# Editing a minibinder against a putative pre-16S rRNA nuclease

A leucine sits on a strand of the putative pre-16S rRNA nuclease from the Parcubacteria group, with an isoleucine, a valine and a phenylalanine nearby. This greasy patch was the docking site for a 63-residue, three-helix minibinder. Every structure and binding outcome here was computed, and none came from an experiment.

Target sequence: MKILAIDYGEKQIGLAVSNARETIALPFGILENDDELLNNLEDIISKEEIEKIVIGIPSYNQKTKIYKDIQTFTARLANTFSIPVMPQDELLTTEAARRVTDKKQKNRHDLAAFHILESYLFGAC

Starting binder: DRYKEEARRFQRAFDTFKEVLKEEGLSEKQTKRILNFFKELGPKLNELTREDIEFVVRILKRQ

Here is the predicted structure of the unmutated complex.
């Protein structure tokens, strides 16, 4: 199944994709979080033949604005597209990855999406 | 010999990877990016089909 992983940010959205065999995850790109986002996602979903969306969710703190925004965004995806949209819990590993990011890589949402997809495909070990 | 078997599998995957790269007409920058990904795969490299390698190259050359 070809899978699109999303790292949701207030200003930007990170993307990663899997192959059909679900053995590889790759950073795919970054989109602006603007009024064209769903149109751009539709183009990607069609072009890459995506069959499932995985979205990172920080369940460790459910009272945050970002947690609620991600839930709203997930509902929008599910209402807009006919493919499954699955939450992937962001664990302490995601927080550790943020600490290693230097200033030039600070906004690498595509790498965050890649780590979300790896976690979904290969599990949290 | 299990070690020799692993080495042959790695070499076949690497040869396939080089063949796909030749077919794509990549820039030096694209080639370096894709080679870096290849290094990061480690043991997973032995599990890739030609179609998987073509997928990796197609996605990474966009960037």
């Amino acid at each position: 199944m070809k899978i699109l992983a999303i790292d949701y940010g207030e200003k930007q959205i990170g993307l990663a994709v899997s192959n059909a065999r679900e053995t590889i995850a790759l950073p795919f790109g970054i989109l602006e979080n603007d009024d064209e986002l769903l149109n751009n996602l539709e183009d990607i979903i069609s072009k890459e033949e995506i069959e499932k969306i995985v979205i990172g969710i920080p369940s460790y703190n459910q009272k945050t604005k970002i947690y609620k925004d991600i839930q709203t965004f997930t509902a929008r995806l599910a209402n807009t597209f006919s493919i499954p949209v699955m939450p992937q819990d962001e664990l302490l590993t995601t927080e550790a990855a943020r600490r290693v990011t230097d200033k030039k890589q600070k906004n690498r949402h595509d790498l965050a999406a890649f780590h979300i997809l790896e976690s979904y495909l290969f599990g949290a070990c | 010999d299990r070690y020799k078997e692993e080495a042959r599998r790695f070499q076949r995957a690497f040869d396939t990877f080089k063949e796909v790269l030749k077919e794509e007409g990549l820039s030096e920058k694209q080639t370096k990016r894709i080679l870096n990904f290849f290094k990061e795969l480690g043991p997973k490299l032995n599990e890739l089909t030609r179609e998987d390698i073509e997928f990796v190259v197609r996605i990474l050359k966009r960037q």

That leucine was target L26. In the starting model, binder F37, F55, V56, I59 and L60 gathered around it, while binder D52 and R58 formed salt bridges with target R21 and E48, respectively. At each step, a script edited the incumbent, the best design so far.

## Step 1: E47K

In the starting design, E47K seemed inconsequential for predicted binding. Glutamate and lysine alike only grazed target R21 from this binder loop, and the incumbent stayed.

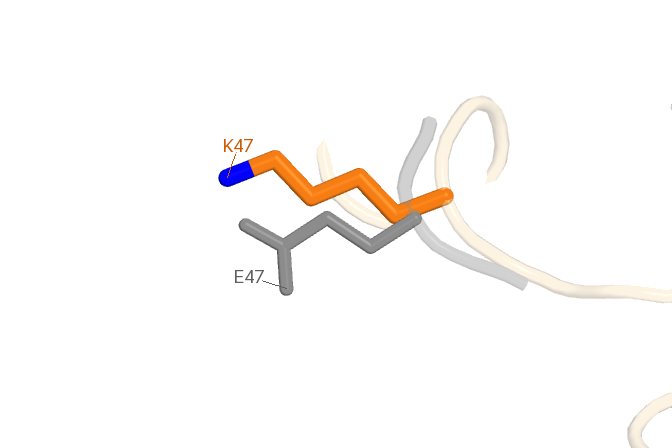
E47K, with the old side chain gray and the new one orange; target residues, blue in close-ups, are too distant to appear. Only one of the repeated predictions is pictured each time, with dashes for its possible hydrogen bonds; a bond that most other predictions lack is treated as absent in the text.

## Step 2: I59K

Computationally, the binder carrying I59K bound less well than the incumbent. The isoleucine on helix 3 had nestled against target V17, L26 and F28, whereas the lysine variant could not be placed reliably. Burying a charge among those nonpolar residues was probably costly.

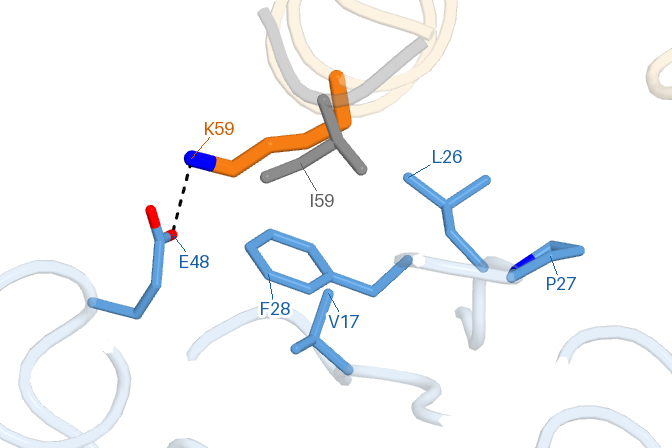
I59K beside target V17, L26, P27, F28 and E48.

## Step 3: F55H

F55H against the incumbent: worse, by prediction. Phenylalanine had covered target V17, S18, N19 and L26. Histidine kept only N19, and binder V56 lost touch with target I24. The smaller, more polar ring apparently could not cover the same surface, and F55 stayed.

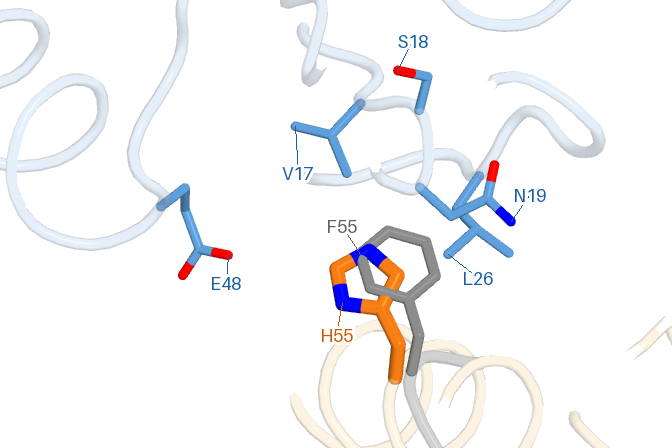
F55H with target V17, S18, N19, L26 and E48.

## Step 4: R12E, K44R, N46P and T49I

Predicted binding after R12E, K44R, N46P and T49I improved, and all four entered the incumbent. Binder K44 had only brushed target T23 and F122, but arginine hydrogen-bonded to the T23 backbone and lay against F122, jobs that suit its flat, donor-rich tip. Binder I49 settled against target R21, which threonine had hardly reached, and binder F55 picked up target I24.

Binder positions 12 and 46 made no steady contact before or after. The new contacts offered a plausible explanation, but no single edit could claim the gain.

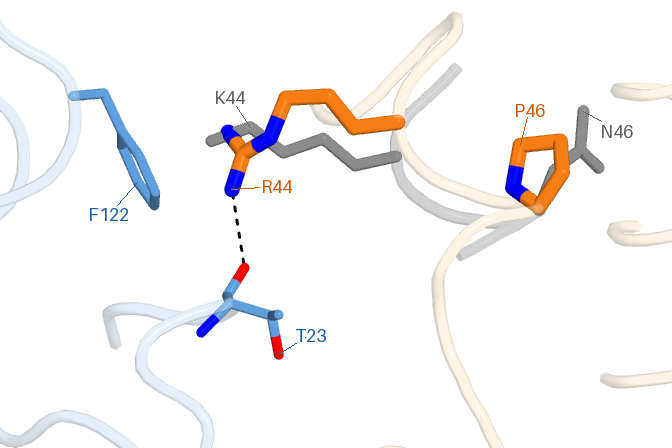
K44R and N46P, shown with target T23 and F122.

## Step 5: R62F

My read on the R62F prediction: probably no real difference. Binder R62 had rested on target F28, while phenylalanine found no lasting partner. That contact appeared dispensable here, but with nothing gained, the arginine stayed.

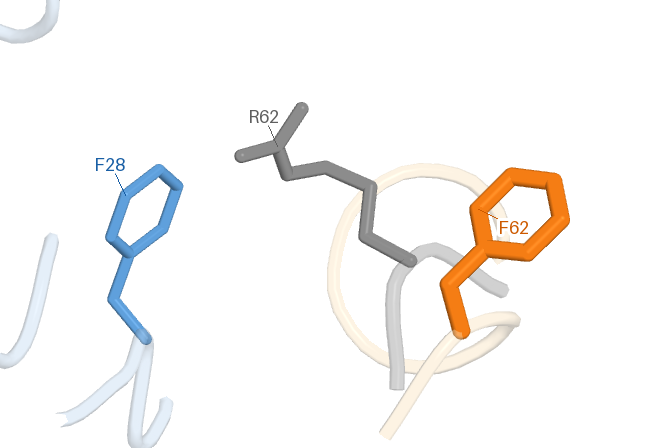
R62F near target F28.

## Step 6: D1S and L60F

When D1S and L60F were introduced, the modelled complex was tighter, and both were kept. Binder L60 had no steady contact in the incumbent, whereas the larger phenylalanine reached target L26. Binder Q63 lost its hydrogen bond to the target F28 backbone. Binder position 1 engaged nothing either way, so extra nonpolar packing was the likelier cause, although the edits were not separated.

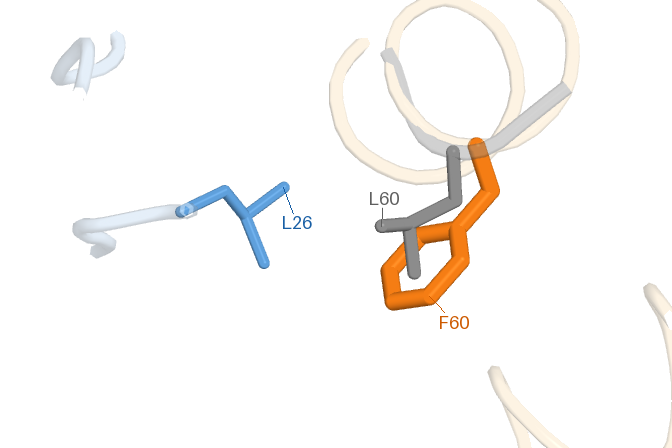
L60F beside target L26.

## Step 7: V56I

Placed in the incumbent, V56I appeared unfavorable to predicted binding and was dropped. Both side chains sat against target I24 and L26, but binder D52 lost its contact with I24. Isoleucine's extra carbon may have crowded an already filled space.

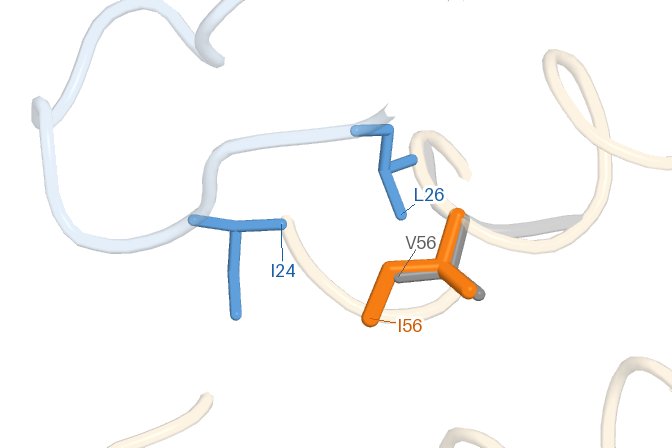
V56I with target I24 and L26.

## Step 8: E47K

This time, the binder carrying E47K was computed to bind better than the incumbent, and replaced it. Position 47 still only skimmed target R21. Elsewhere, binder R44 gained a salt bridge with target E118, and binder D52 lost contact with target I24.

The effect was perhaps indirect: removing a nearby negative charge could have freed R44 to pair with the target. That would fit the neutral result in step 1, before the binder had this arginine.

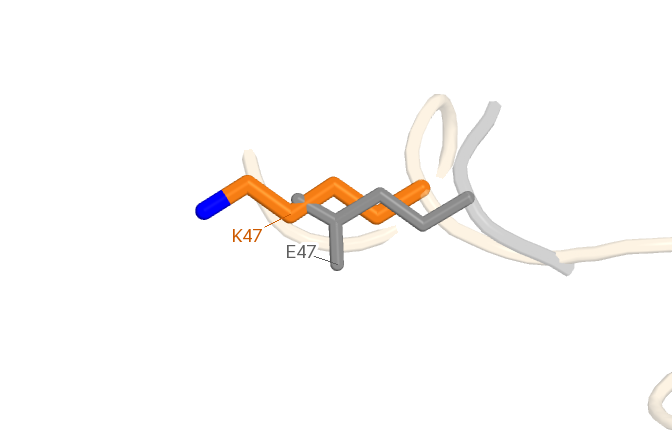
E47K, with no target residue near enough to draw.

## Step 9: F37K

F37K against the incumbent: far worse, by prediction. From helix 2, phenylalanine had leaned on target I24 and L26. Lysine held neither, and binder R62 lost its hydrogen bond to the target F28 backbone. Uncovering the nonpolar patch may have contributed, and the edit was discarded.

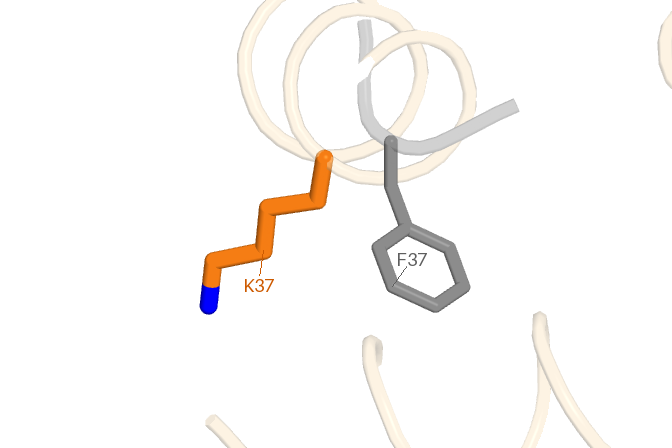
F37K, with the old binder laid onto the new pose and no target residue near enough to draw.

## Step 10: F37K and R62L

Computed binding after F37K and R62L together was about unchanged, so neither was kept. Here binder K37 retained target L26, though not I24. Binder L62 touched target F28 without arginine's hydrogen bond. R62L evidently offset the cost of F37K, perhaps by permitting a pose where lysine's carbon chain reached the patch; the contacts did not show how.

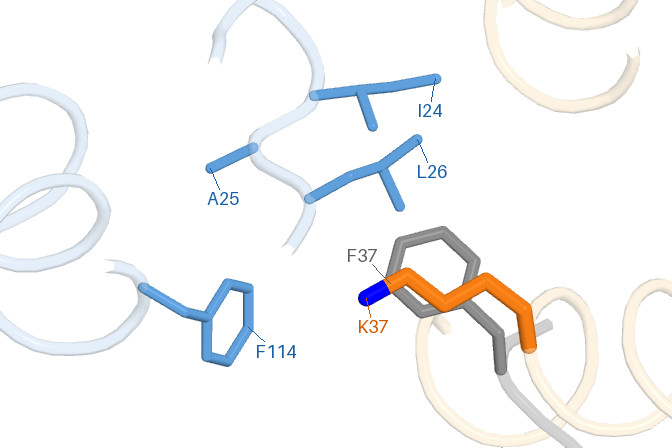
F37K with target I24, A25, L26 and F114.

## Step 11: K29E and V56I

My read on K29E with V56I: probably a large loss in predicted affinity. Binder position 29 had no steady contact in either form, and I56 kept valine's partners, target I24 and L26. However, binder F37 slipped off I24, and binder R58 came near the like-charged target K2. This suggested a shifted fit, and both edits were dropped.

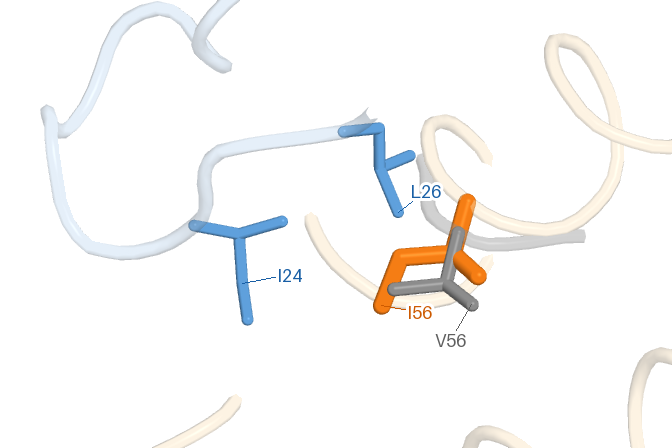
V56I beside target I24 and L26.

## Step 12: I49V and V56I

With I49V and V56I introduced, the modelled complex was much weaker, and the incumbent stood. Binder position 49 still met target R21, and position 56 still met target I24 and L26. The contacts left this loss unexplained.

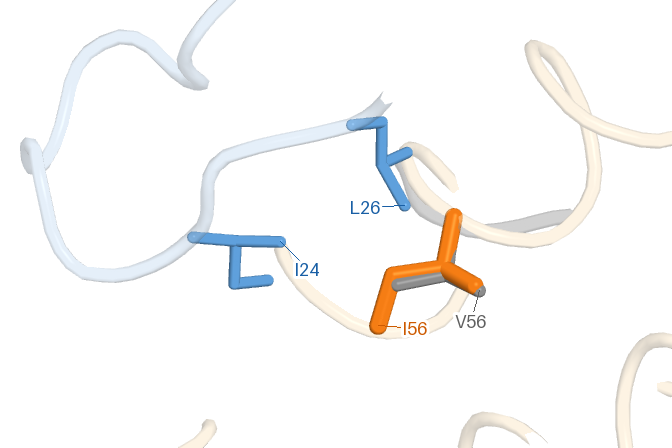
V56I, shown with target I24 and L26.

## Step 13: V56I

Alone in this incumbent, V56I seemed strongly unfavorable to predicted binding. Its own partners, target I24 and L26, remained. Yet binder R44 left target F122, and binder D52 and R62 lost hydrogen bonds to target T23 and F28, respectively. A little central bulk may have pried the edges loose, and could account for the previous two losses as well. Valine stayed.

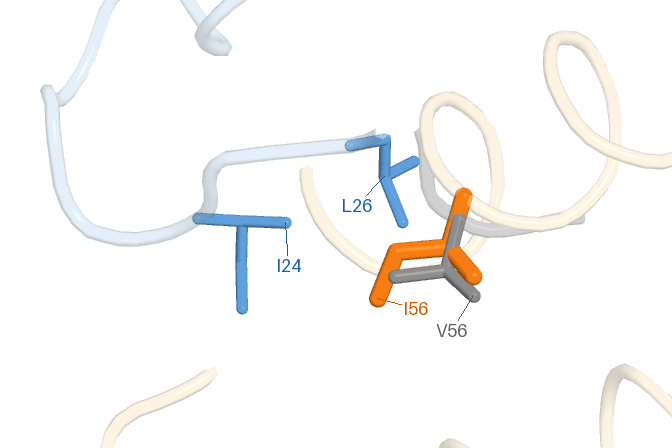
V56I next to target I24 and L26.

## Step 14: R44K and D52E

Computationally, the binder carrying R44K and D52E bound far less well than the incumbent. Lysine lost arginine's hold on target T23, E118 and F122. Binder D52 had hydrogen-bonded to target N19 and T23 and formed a salt bridge with R21; the longer glutamate kept only T23 of these, while touching target I24.

Binder E51 picked up target N19 and R21, and binder L48 lost target I24. Both rejected edits preserved charge, which suggested that shape and reach mattered at one or both positions.

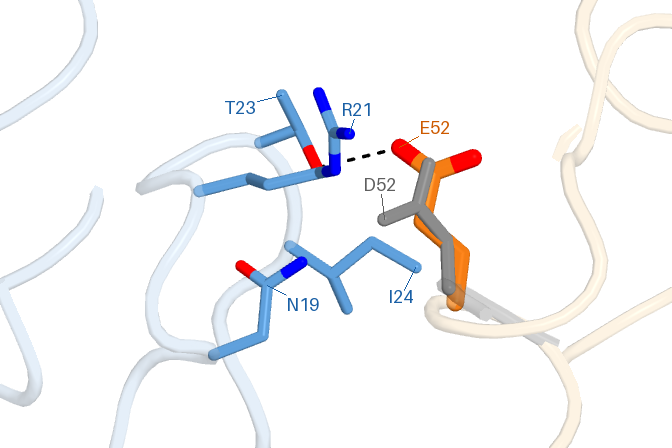
D52E among target N19, R21, T23 and I24.

## Step 15: E51Q

E51Q against the incumbent: equivalent, by prediction, and not adopted. Either side chain made only glancing contact with target R21, so this charge probably contributed little.

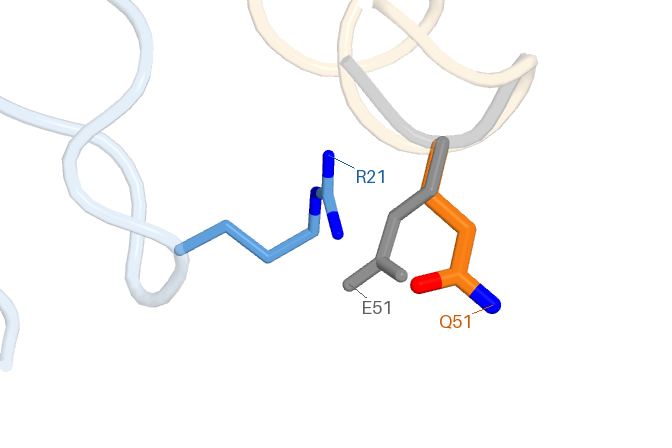
E51Q near target R21.

## Step 16: L35E

Modelled binding after L35E was essentially unchanged. Neither residue at this helix 2 position engaged the target steadily, which likely explained the tolerance. The binder kept its leucine.

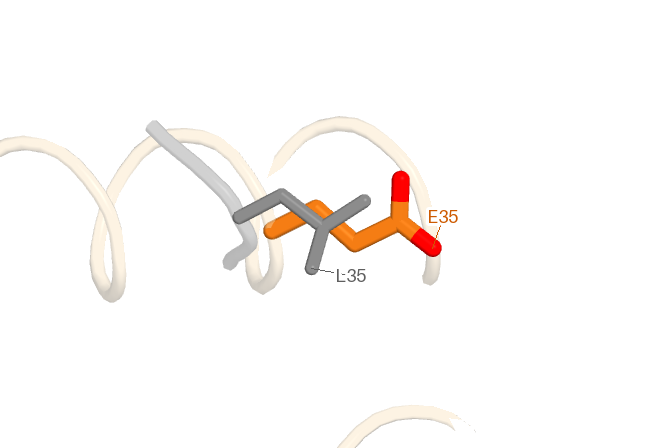
L35E, with no target residue close enough to show.

## Step 17: R44H

My read on R44H: probably a steep drop in predicted affinity. Histidine kept none of arginine's contacts with target T23, E118 and F122. Binder D52 gained target I24, while binder R62 lost its hydrogen bond to target F28. Shorter and mostly uncharged, histidine presumably could not span the same partners, and R44 remained.

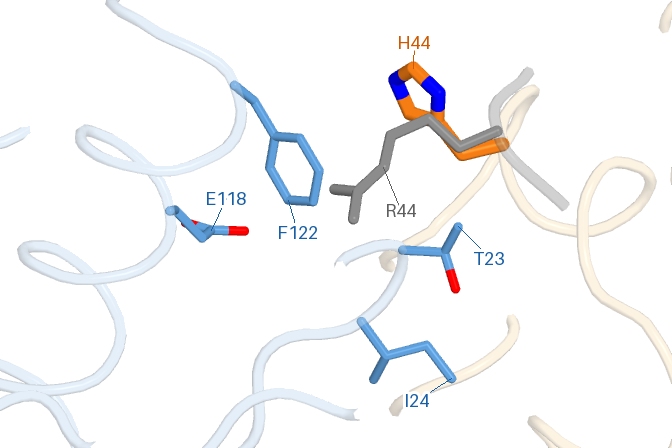
R44H with target T23, I24, E118 and F122.

## Step 18: V56I and R62L

When V56I and R62L were introduced, the computed complex was far weaker, and both were rejected. Binder I56 still touched target I24 and L26. Binder L62 met target F28 without the backbone hydrogen bond, and binder D52 lost its bond to target T23. R62L did not offset V56I as it had F37K.

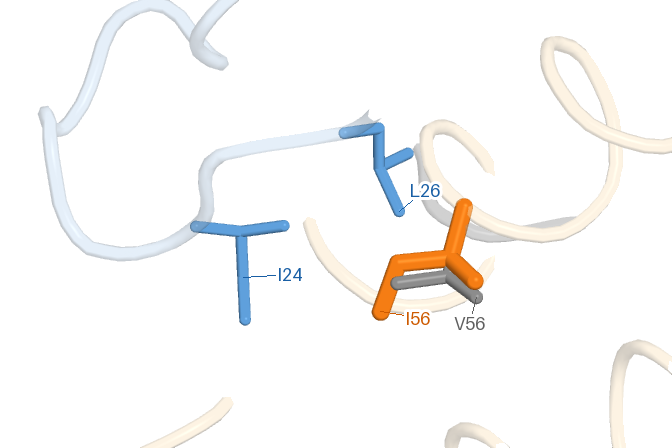
V56I alongside target I24 and L26.

## The best design

The best design came from step 8 and carried D1S, R12E, K44R, N46P, E47K, T49I and L60F. It was predicted to bind far better than the start, with a confidently modelled interface.

Final binder: SRYKEEARRFQEAFDTFKEVLKEEGLSEKQTKRILNFFKELGPRLPKLIREDIEFVVRIFKRQ

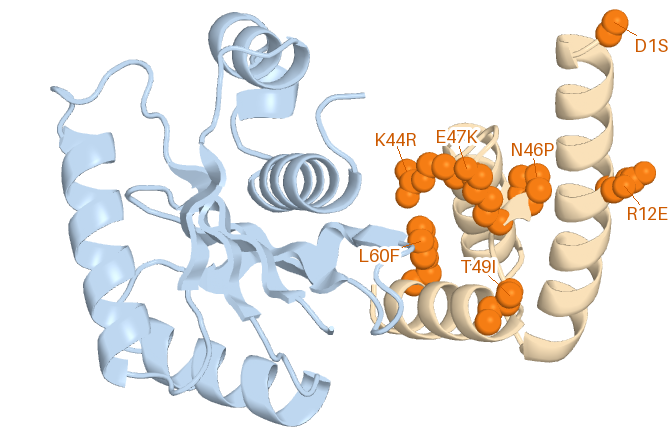
The final complex, with the target pale blue, the binder pale orange and side chains that differ from the start as orange spheres.

## What this target wants

The predictions favored closely fitted nonpolar side chains over target V17, I24, L26 and F28: binder F37, F55, V56 and I59, supported by L48 and by F60, which arrived in a winning pair. They disfavored lysine at 59, histidine at 55 and, in every background tried, isoleucine at 56. Lysine at 37 was tolerated only alongside R62L.

Around that core, they favored arginine at binder position 44, reaching target T23, E118 and F122, with lysine at binder position 47. The best model also placed binder D52 against target N19, R21 and T23, and binder I49 against R21. Histidine at 44 fared badly, as did R44K with D52E, so preserving charge was no guarantee. Binder positions 35, 51 and 62 tolerated the single edits tried, making them the likelier places for variation.